The target is the TrpR like protein YerC/YecD from the Microgenomates group.

Target sequence: MRTSDRKLNPSLKKQVRKTFAQAIADLRDVDEAEKFLSDFFTASEYEVYTKRLAISYWLKRGRSYHNIRENIKVSSATIASVQEMMKKDGFKLIIKKIEAEEWASQWSEKIKKFIK

Starting antibody Fv, numbered sequentially along each chain: VH: QVHLEESGGGLVKPGGSLRLSCVASGFNFSSADMSWIRQAPGKGLEWLSYIFHLFPLISNADSMKGRFTISRDNARSSLYLQVHSLRVEDTAVYYCAREIYSGGTGTDSIYHWGQGTLVTVSS VL: QSALTQPPSASGTPGQRVTISCSGSSSSSSYSSVHWYQQLPGTAPKLLIYSNNNRPSGVPDRFSGSRSGTSASLAISGLRSEDEADYYCAAWDSSLDAWVFGTGTKVTVL

Computed backbone of the complex, before any changes:
Amino acid sequence: MRTSDRKLNPSLKKQVRKTFAQAIADLRDVDEAEKFLSDFFTASEYEVYTKRLAISYWLKRGRSYHNIRENIKVSSATIASVQEMMKKDGFKLIIKKIEAEEWASQWSEKIKKFIK
Amino acid sequence: QVHLEESGGGLVKPGGSLRLSCVASGFNFSSADMSWIRQAPGKGLEWLSYIFHLFPLISNADSMKGRFTISRDNARSSLYLQVHSLRVEDTAVYYCAREIYSGGTGTDSIYHWGQGTLVTVSS
Amino acid sequence: QSALTQPPSASGTPGQRVTISCSGSSSSSSYSSVHWYQQLPGTAPKLLIYSNNNRPSGVPDRFSGSRSGTSASLAISGLRSEDEADYYCAAWDSSLDAWVFGTGTKVTVL
């Protein structure tokens, strides 16, 4: 239940947000991050975030709202909202990291030889 | 070396069905976006279907919807195209292709091609 | 399927420069970057140019690409007999949710 006109102290609210950001930055690898994401967020929250990521990926790859709706149950309003979010610096940052990982994955056979 | 090998083509009567297969090697198949393209004898190239590796969205050419189904089996490094209700006009060489997303240019390209498998539809 | 329009043929003598145009019927906002393919007789297509003007490893620098608005161009400088092939442009068309290939250009070396 969301209620409440109770407010966190502005200074405490800022500190809590910074602490949360620091905790995320301190995650060591994918296994640890997956455990955090699956346990800290509700199933509903995690679904929303994973859908947001998928929609942003497909939009970045030039797919239409129609093509996206054919593959996943979302509204055009949801897709439009994600498209606006993609203009923000923090969103662009995560997309750049995904693109870098995707590049490495496309050539992973060569990388695996060197990492052994 | 990247290698794509199509199979499953052959002679089939109108109304028949085929399952085309493409076995991939020399790259991480589970991280690859894949397409099917065909070329009728003496004609140009026609894209049929695409499947992304990450959040596997499928895109199909409108002319092929309802008759063609693309799928993949990452454990076997294999791409498939199920084709139903074949017509004489479906006679073509069918190519499996790997797409590469270039982050620097922000674009996809149909990059590596197999040798093709011939499908002949004739009564 | 909507097509990117190419001249049906182009020719030149060895050493000459040959250009092939590729133009769409829609605005540039519906087409992606343009890619170019070479198809030697009896073989599968091979990528020559991706994203308008980039060469994959192994493609000679006498092949170059450019784009202006809704038109793209492939140039072959220092034409050689081994360049005799069919050439196709391609782009993703967001209005169709489809890859679109050009009509093809047969290059003949005289």

All structures and binding outcomes here are computed predictions, and none comes from an experiment.

The first variant changed H:glycine 26 to histidine, H:phenylalanine 27 to tyrosine and L:tryptophan 92 to glutamine, and was predicted to boost binding. (H: and L: mark the heavy and light chains; unprefixed residues are the target's.) In CDR-L3, L:Trp92 had lain against Arg63 and hydrogen-bonded to the Gly62 backbone, whereas glutamine only grazed Arg63. Neither CDR-H1 newcomer made steady contact. The contacts did not explain the gain, but all three swaps were kept.

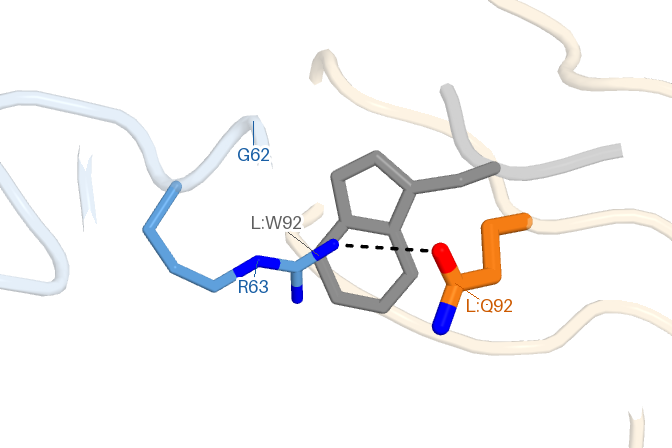
L:tryptophan 92 to glutamine beside Gly62 and Arg63, with the old side chain gray, the new one orange and target residues blue. Only one of the repeated predictions is pictured each time, with dashes for its possible hydrogen bonds; the description keeps to bonds found in a majority of the models.

Changing H:phenylalanine 52 to serine and H:glycine 104 to aspartate was predicted to boost binding greatly. The CDR-H2 ring had rested against Tyr57, Trp58, Arg61 and Arg63; serine merely brushed Trp58, and H:Asp104 in CDR-H3 found no stable partner. Relief of crowding was one possibility, though neither swap was tested alone. This became the best design so far.

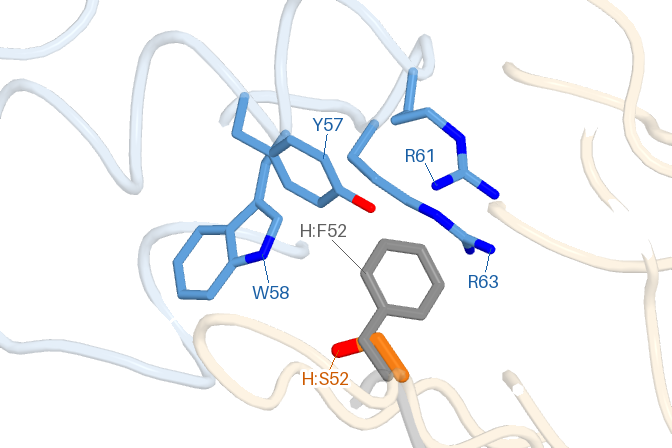
H:phenylalanine 52 to serine, with Tyr57, Trp58, Arg61 and Arg63.

Next came H:serine 31 to glycine, H:serine 52 to phenylalanine and H:threonine 107 to serine, together predicted to diminish binding. The ring regained its old partners, but H:Tyr50 lost Arg63 and H:Leu57 lost Asn67, hinting at competition for space. H:Gly31 also gave up the serine's hydrogen bond to the Ser105 backbone.

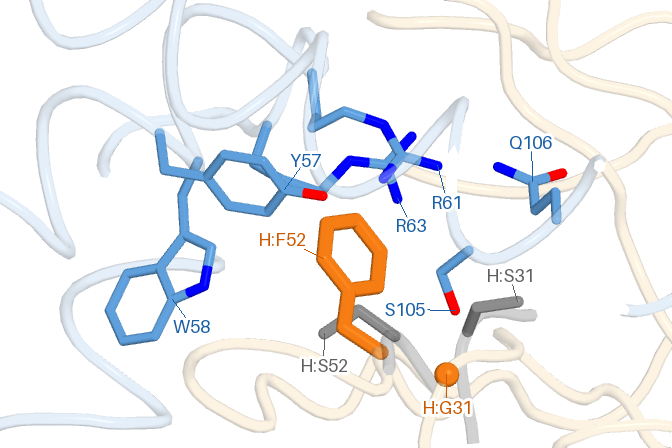
H:serine 52 to phenylalanine and H:serine 31 to glycine, with Tyr57, Trp58, Arg61, Arg63, Ser105 and Gln106.

Pairing H:serine 30 to glycine with H:serine 52 to phenylalanine was predicted to diminish binding sharply. Position 30 had no steady contact either way, while H:Phe52 met Tyr57, Trp58 and Arg61. The ring may have fitted poorly among these neighbors, or glycine may have loosened CDR-H1.

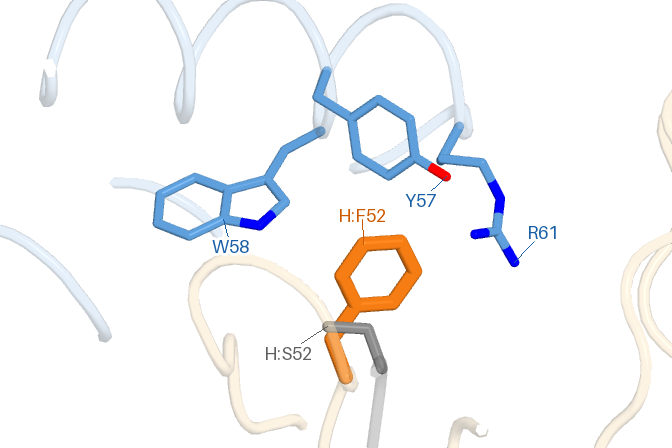
H:serine 52 to phenylalanine, with Tyr57, Trp58 and Arg61.

A variant with H:histidine 26 to asparagine, H:phenylalanine 55 to tryptophan and H:proline 56 to methionine was predicted to diminish binding. H:Phe55 had covered a hydrophobic, helical patch of Leu53, Ala54, Tyr57 and Trp58, with a backbone hydrogen bond to Trp58. Tryptophan kept only the packing on Ala54 and Trp58, suggesting it was too bulky, although losing proline could also have altered the loop.

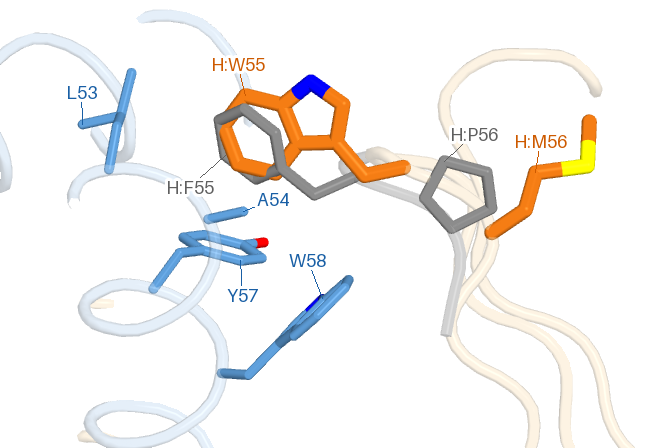
H:phenylalanine 55 to tryptophan and H:proline 56 to methionine, with Leu53, Ala54, Tyr57 and Trp58.

With H:asparagine 28 to phenylalanine, H:leucine 54 to arginine and H:tyrosine 101 to phenylalanine, binding was predicted to diminish greatly. H:Arg54 kept the leucine's contact with Tyr57 and added salt bridges to Glu101 and Glu102, and H:Phe28 reached Glu109. But H:Phe101, lacking a hydroxyl, lost Glu99, and H:Arg98 lost its hydrogen bond to the Gln106 backbone. Those CDR-H3 losses may have outweighed the new charge pairs.

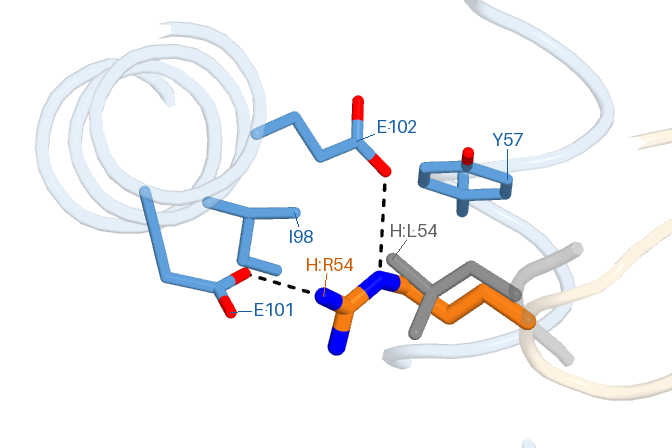
H:leucine 54 to arginine, with Tyr57, Ile98, Glu101 and Glu102.

Swapping H:histidine 26 to lysine, H:leucine 57 to tryptophan and H:tyrosine 101 to tryptophan was also predicted to diminish binding steeply. H:Trp57 touched the same residues as leucine (Trp58, Arg63, Asn67, Ile68 and Asn71), but nearby H:Tyr50 and H:Leu54 lost their packing, perhaps displaced by its bulk. H:Trp101 still lay against Arg61 and Glu99, without the hydrogen bond to Glu99.

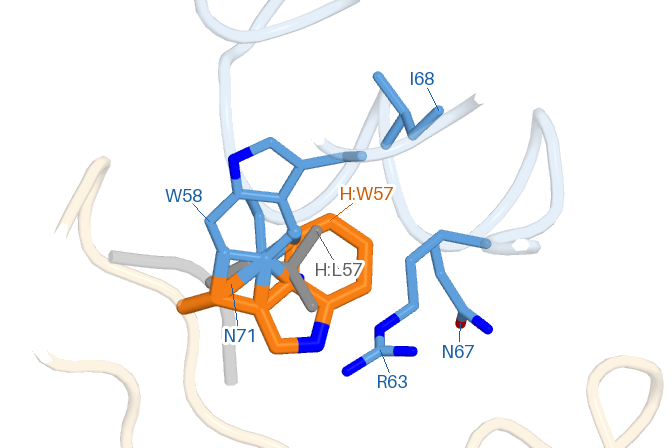
H:leucine 57 to tryptophan, with Trp58, Arg63, Asn67, Ile68 and Asn71.

The combination of H:aspartate 33 to tryptophan, H:serine 102 to glycine and H:aspartate 108 to glutamate was predicted to diminish binding. Both aspartates had formed salt bridges with Arg61. H:Glu108 kept that pairing and reached Arg63, while H:Trp33 traded it for contacts with Tyr57 and the arginines. H:Tyr101 again lost Glu99. The added packing apparently did not repay the polar losses.

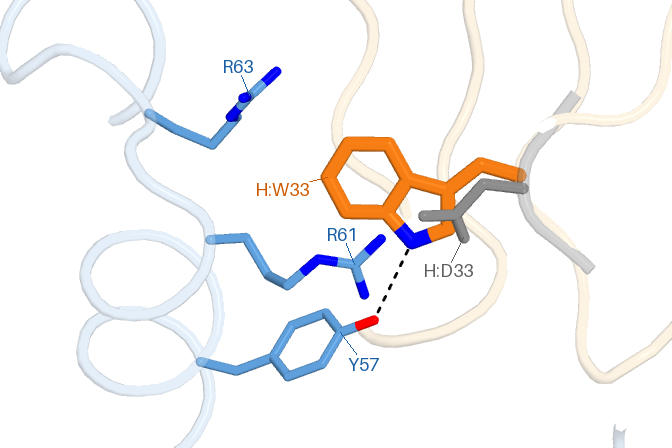
H:aspartate 33 to tryptophan, with Tyr57, Arg61 and Arg63.

Together, H:serine 52 to phenylalanine and H:leucine 57 to tyrosine were predicted to diminish binding severely. The complex could not be modelled reliably, so no new contacts could be read. Both positions had faced Trp58, where two extra rings might have collided.

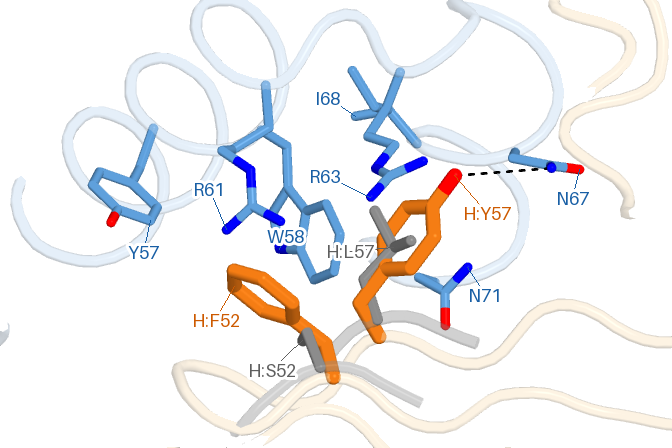
H:leucine 57 to tyrosine and H:serine 52 to phenylalanine, with Tyr57, Trp58, Arg61, Arg63, Asn67, Ile68 and Asn71.

For H:tyrosine 27 to tryptophan, H:tyrosine 50 to phenylalanine and H:phenylalanine 55 to alanine, the prediction was greatly diminished binding. H:Trp27 stayed off the target and H:Phe50 still met Arg63, but H:Ala55 retained only Trp58. Uncovering the hydrophobic patch seemed the likeliest cost.

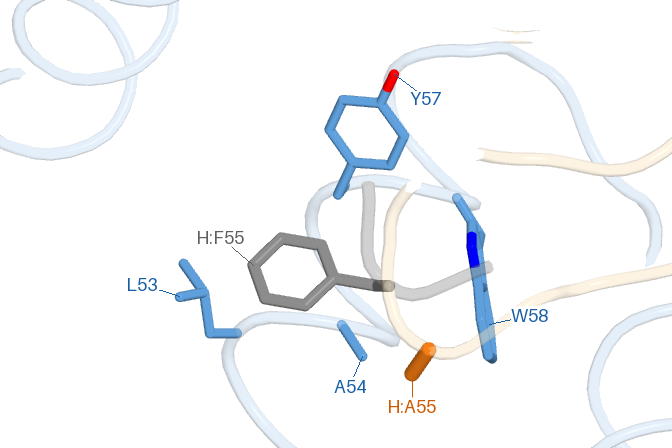
H:phenylalanine 55 to alanine, with Leu53, Ala54, Tyr57 and Trp58.

Another variant took H:tyrosine 50 to threonine, H:leucine 57 to isoleucine and H:isoleucine 58 to valine, and was predicted to diminish binding substantially. H:Val58 preserved the backbone hydrogen bonds to Asn67 and Asn71, but neither H:Thr50 nor H:Ile57 reached Arg63. With H:Ser52 also small, that loop arginine may have had too little to rest on, despite a new hydrogen bond from H:Ser59.

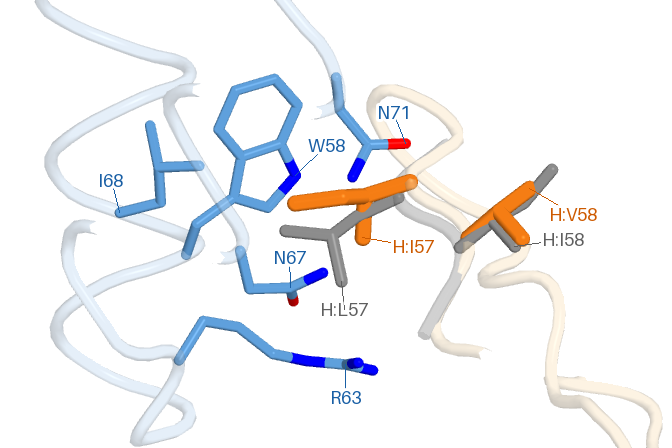
H:leucine 57 to isoleucine and H:isoleucine 58 to valine, with Trp58, Arg63, Asn67, Ile68 and Asn71.

Changing H:tyrosine 50 to valine, H:serine 52 to phenylalanine and H:histidine 53 to glycine was predicted to boost binding. H:Val50 let go of Arg63, and H:Gly53 gave up the hydrogen bond to Glu102. H:Phe52, however, packed against Tyr57, Trp58, Arg61 and Arg63, and H:Phe55 extended to Ile98. Smaller neighbors plausibly made room for a ring that had fared poorly between H:Tyr50 and H:His53. All three swaps went into the best design so far.

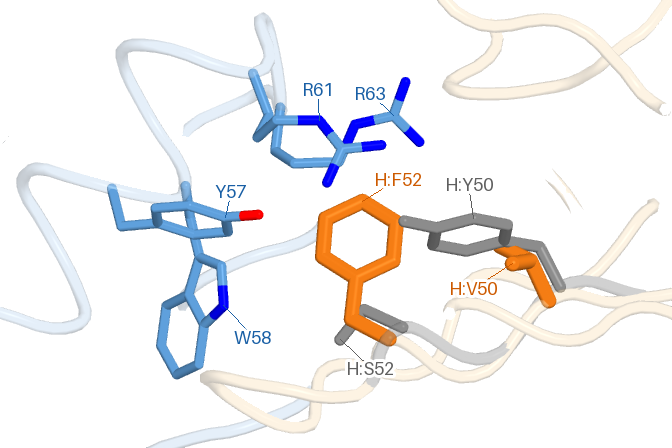
H:serine 52 to phenylalanine and H:tyrosine 50 to valine, with Tyr57, Trp58, Arg61 and Arg63.

Swapping H:histidine 26 to lysine and H:arginine 98 to threonine left predicted binding essentially unchanged. H:Thr98 lost the arginine's hold on Gln106, and H:Ile100 and H:Tyr101 released that residue too. CDR-H1 seemed to compensate, with H:Asn28 engaging Gln106 and H:Tyr27 meeting Trp107. The swaps were not kept.

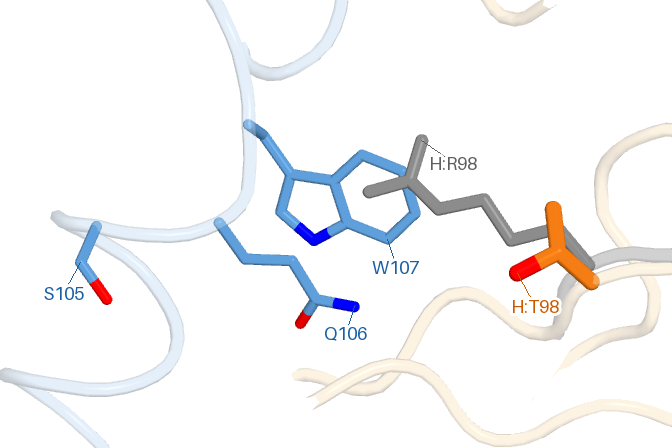
H:arginine 98 to threonine, with Ser105, Gln106 and Trp107.

Taking H:serine 30 to glycine, H:leucine 57 to serine and H:aspartate 108 to proline was predicted to diminish binding drastically. No trustworthy binding arrangement emerged. Removing both the leucine's hydrophobic bulk and an acidic partner of Arg61 could account for that, though the effects could not be separated.

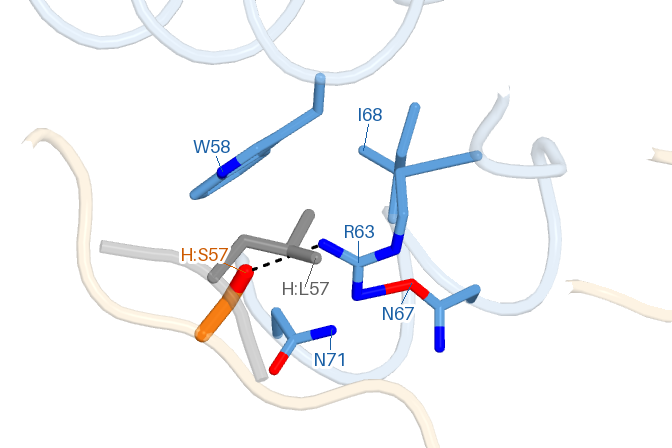
H:leucine 57 to serine, with Trp58, Arg63, Asn67, Ile68 and Asn71.

The best design overall carried H:His26, H:Tyr27, H:Val50, H:Gly53, H:Asp104 and L:Gln92, with H:Phe52 restored. Its interface was modelled confidently, and these swaps together were predicted to boost binding greatly over the start.

Final sequence: VH: QVHLEESGGGLVKPGGSLRLSCVASHYNFSSADMSWIRQAPGKGLEWLSVIFGLFPLISNADSMKGRFTISRDNARSSLYLQVHSLRVEDTAVYYCAREIYSGDTGTDSIYHWGQGTLVTVSS VL: QSALTQPPSASGTPGQRVTISCSGSSSSSSYSSVHWYQQLPGTAPKLLIYSNNNRPSGVPDRFSGSRSGTSASLAISGLRSEDEADYYCAAQDSSLDAWVFGTGTKVTVL

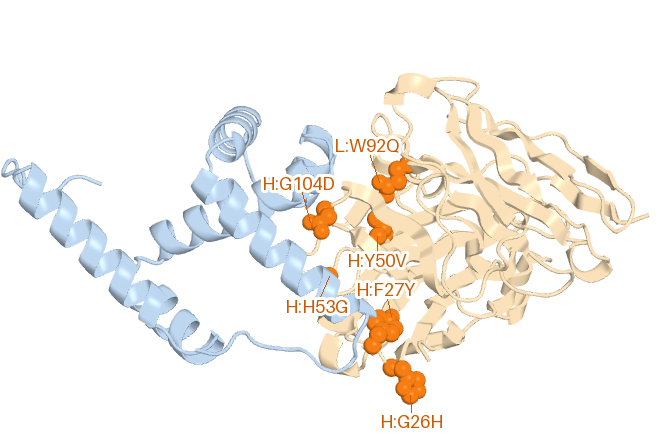
The whole final complex, with the target pale blue, the binder pale orange and side chains differing from the start as orange spheres.

The predictions favored well-fitted hydrophobic side chains in CDR-H2: H:Phe55 over Leu53, Ala54, Tyr57 and Trp58, H:Leu57 between Trp58 and Ile68, and H:Phe52 when positions 50 and 53 were small. Around these, they favored acidic H:Asp33 and H:Asp108 for Arg61, and H:Tyr101 with its hydroxyl for Glu99. The H:Ile58 backbone held Asn67 and Asn71, L:Asp97 held Ser64, and H:Ile100 and H:Tyr111 covered Trp107, though these contacts were little tested. Since swaps always came in groups, individual assignments remain inferences. On that basis, the things to avoid were crowding rings into CDR-H2, resizing or reshaping H:Phe55 or H:Leu57, and trading the polar contacts with Arg61 and Glu99 for extra bulk.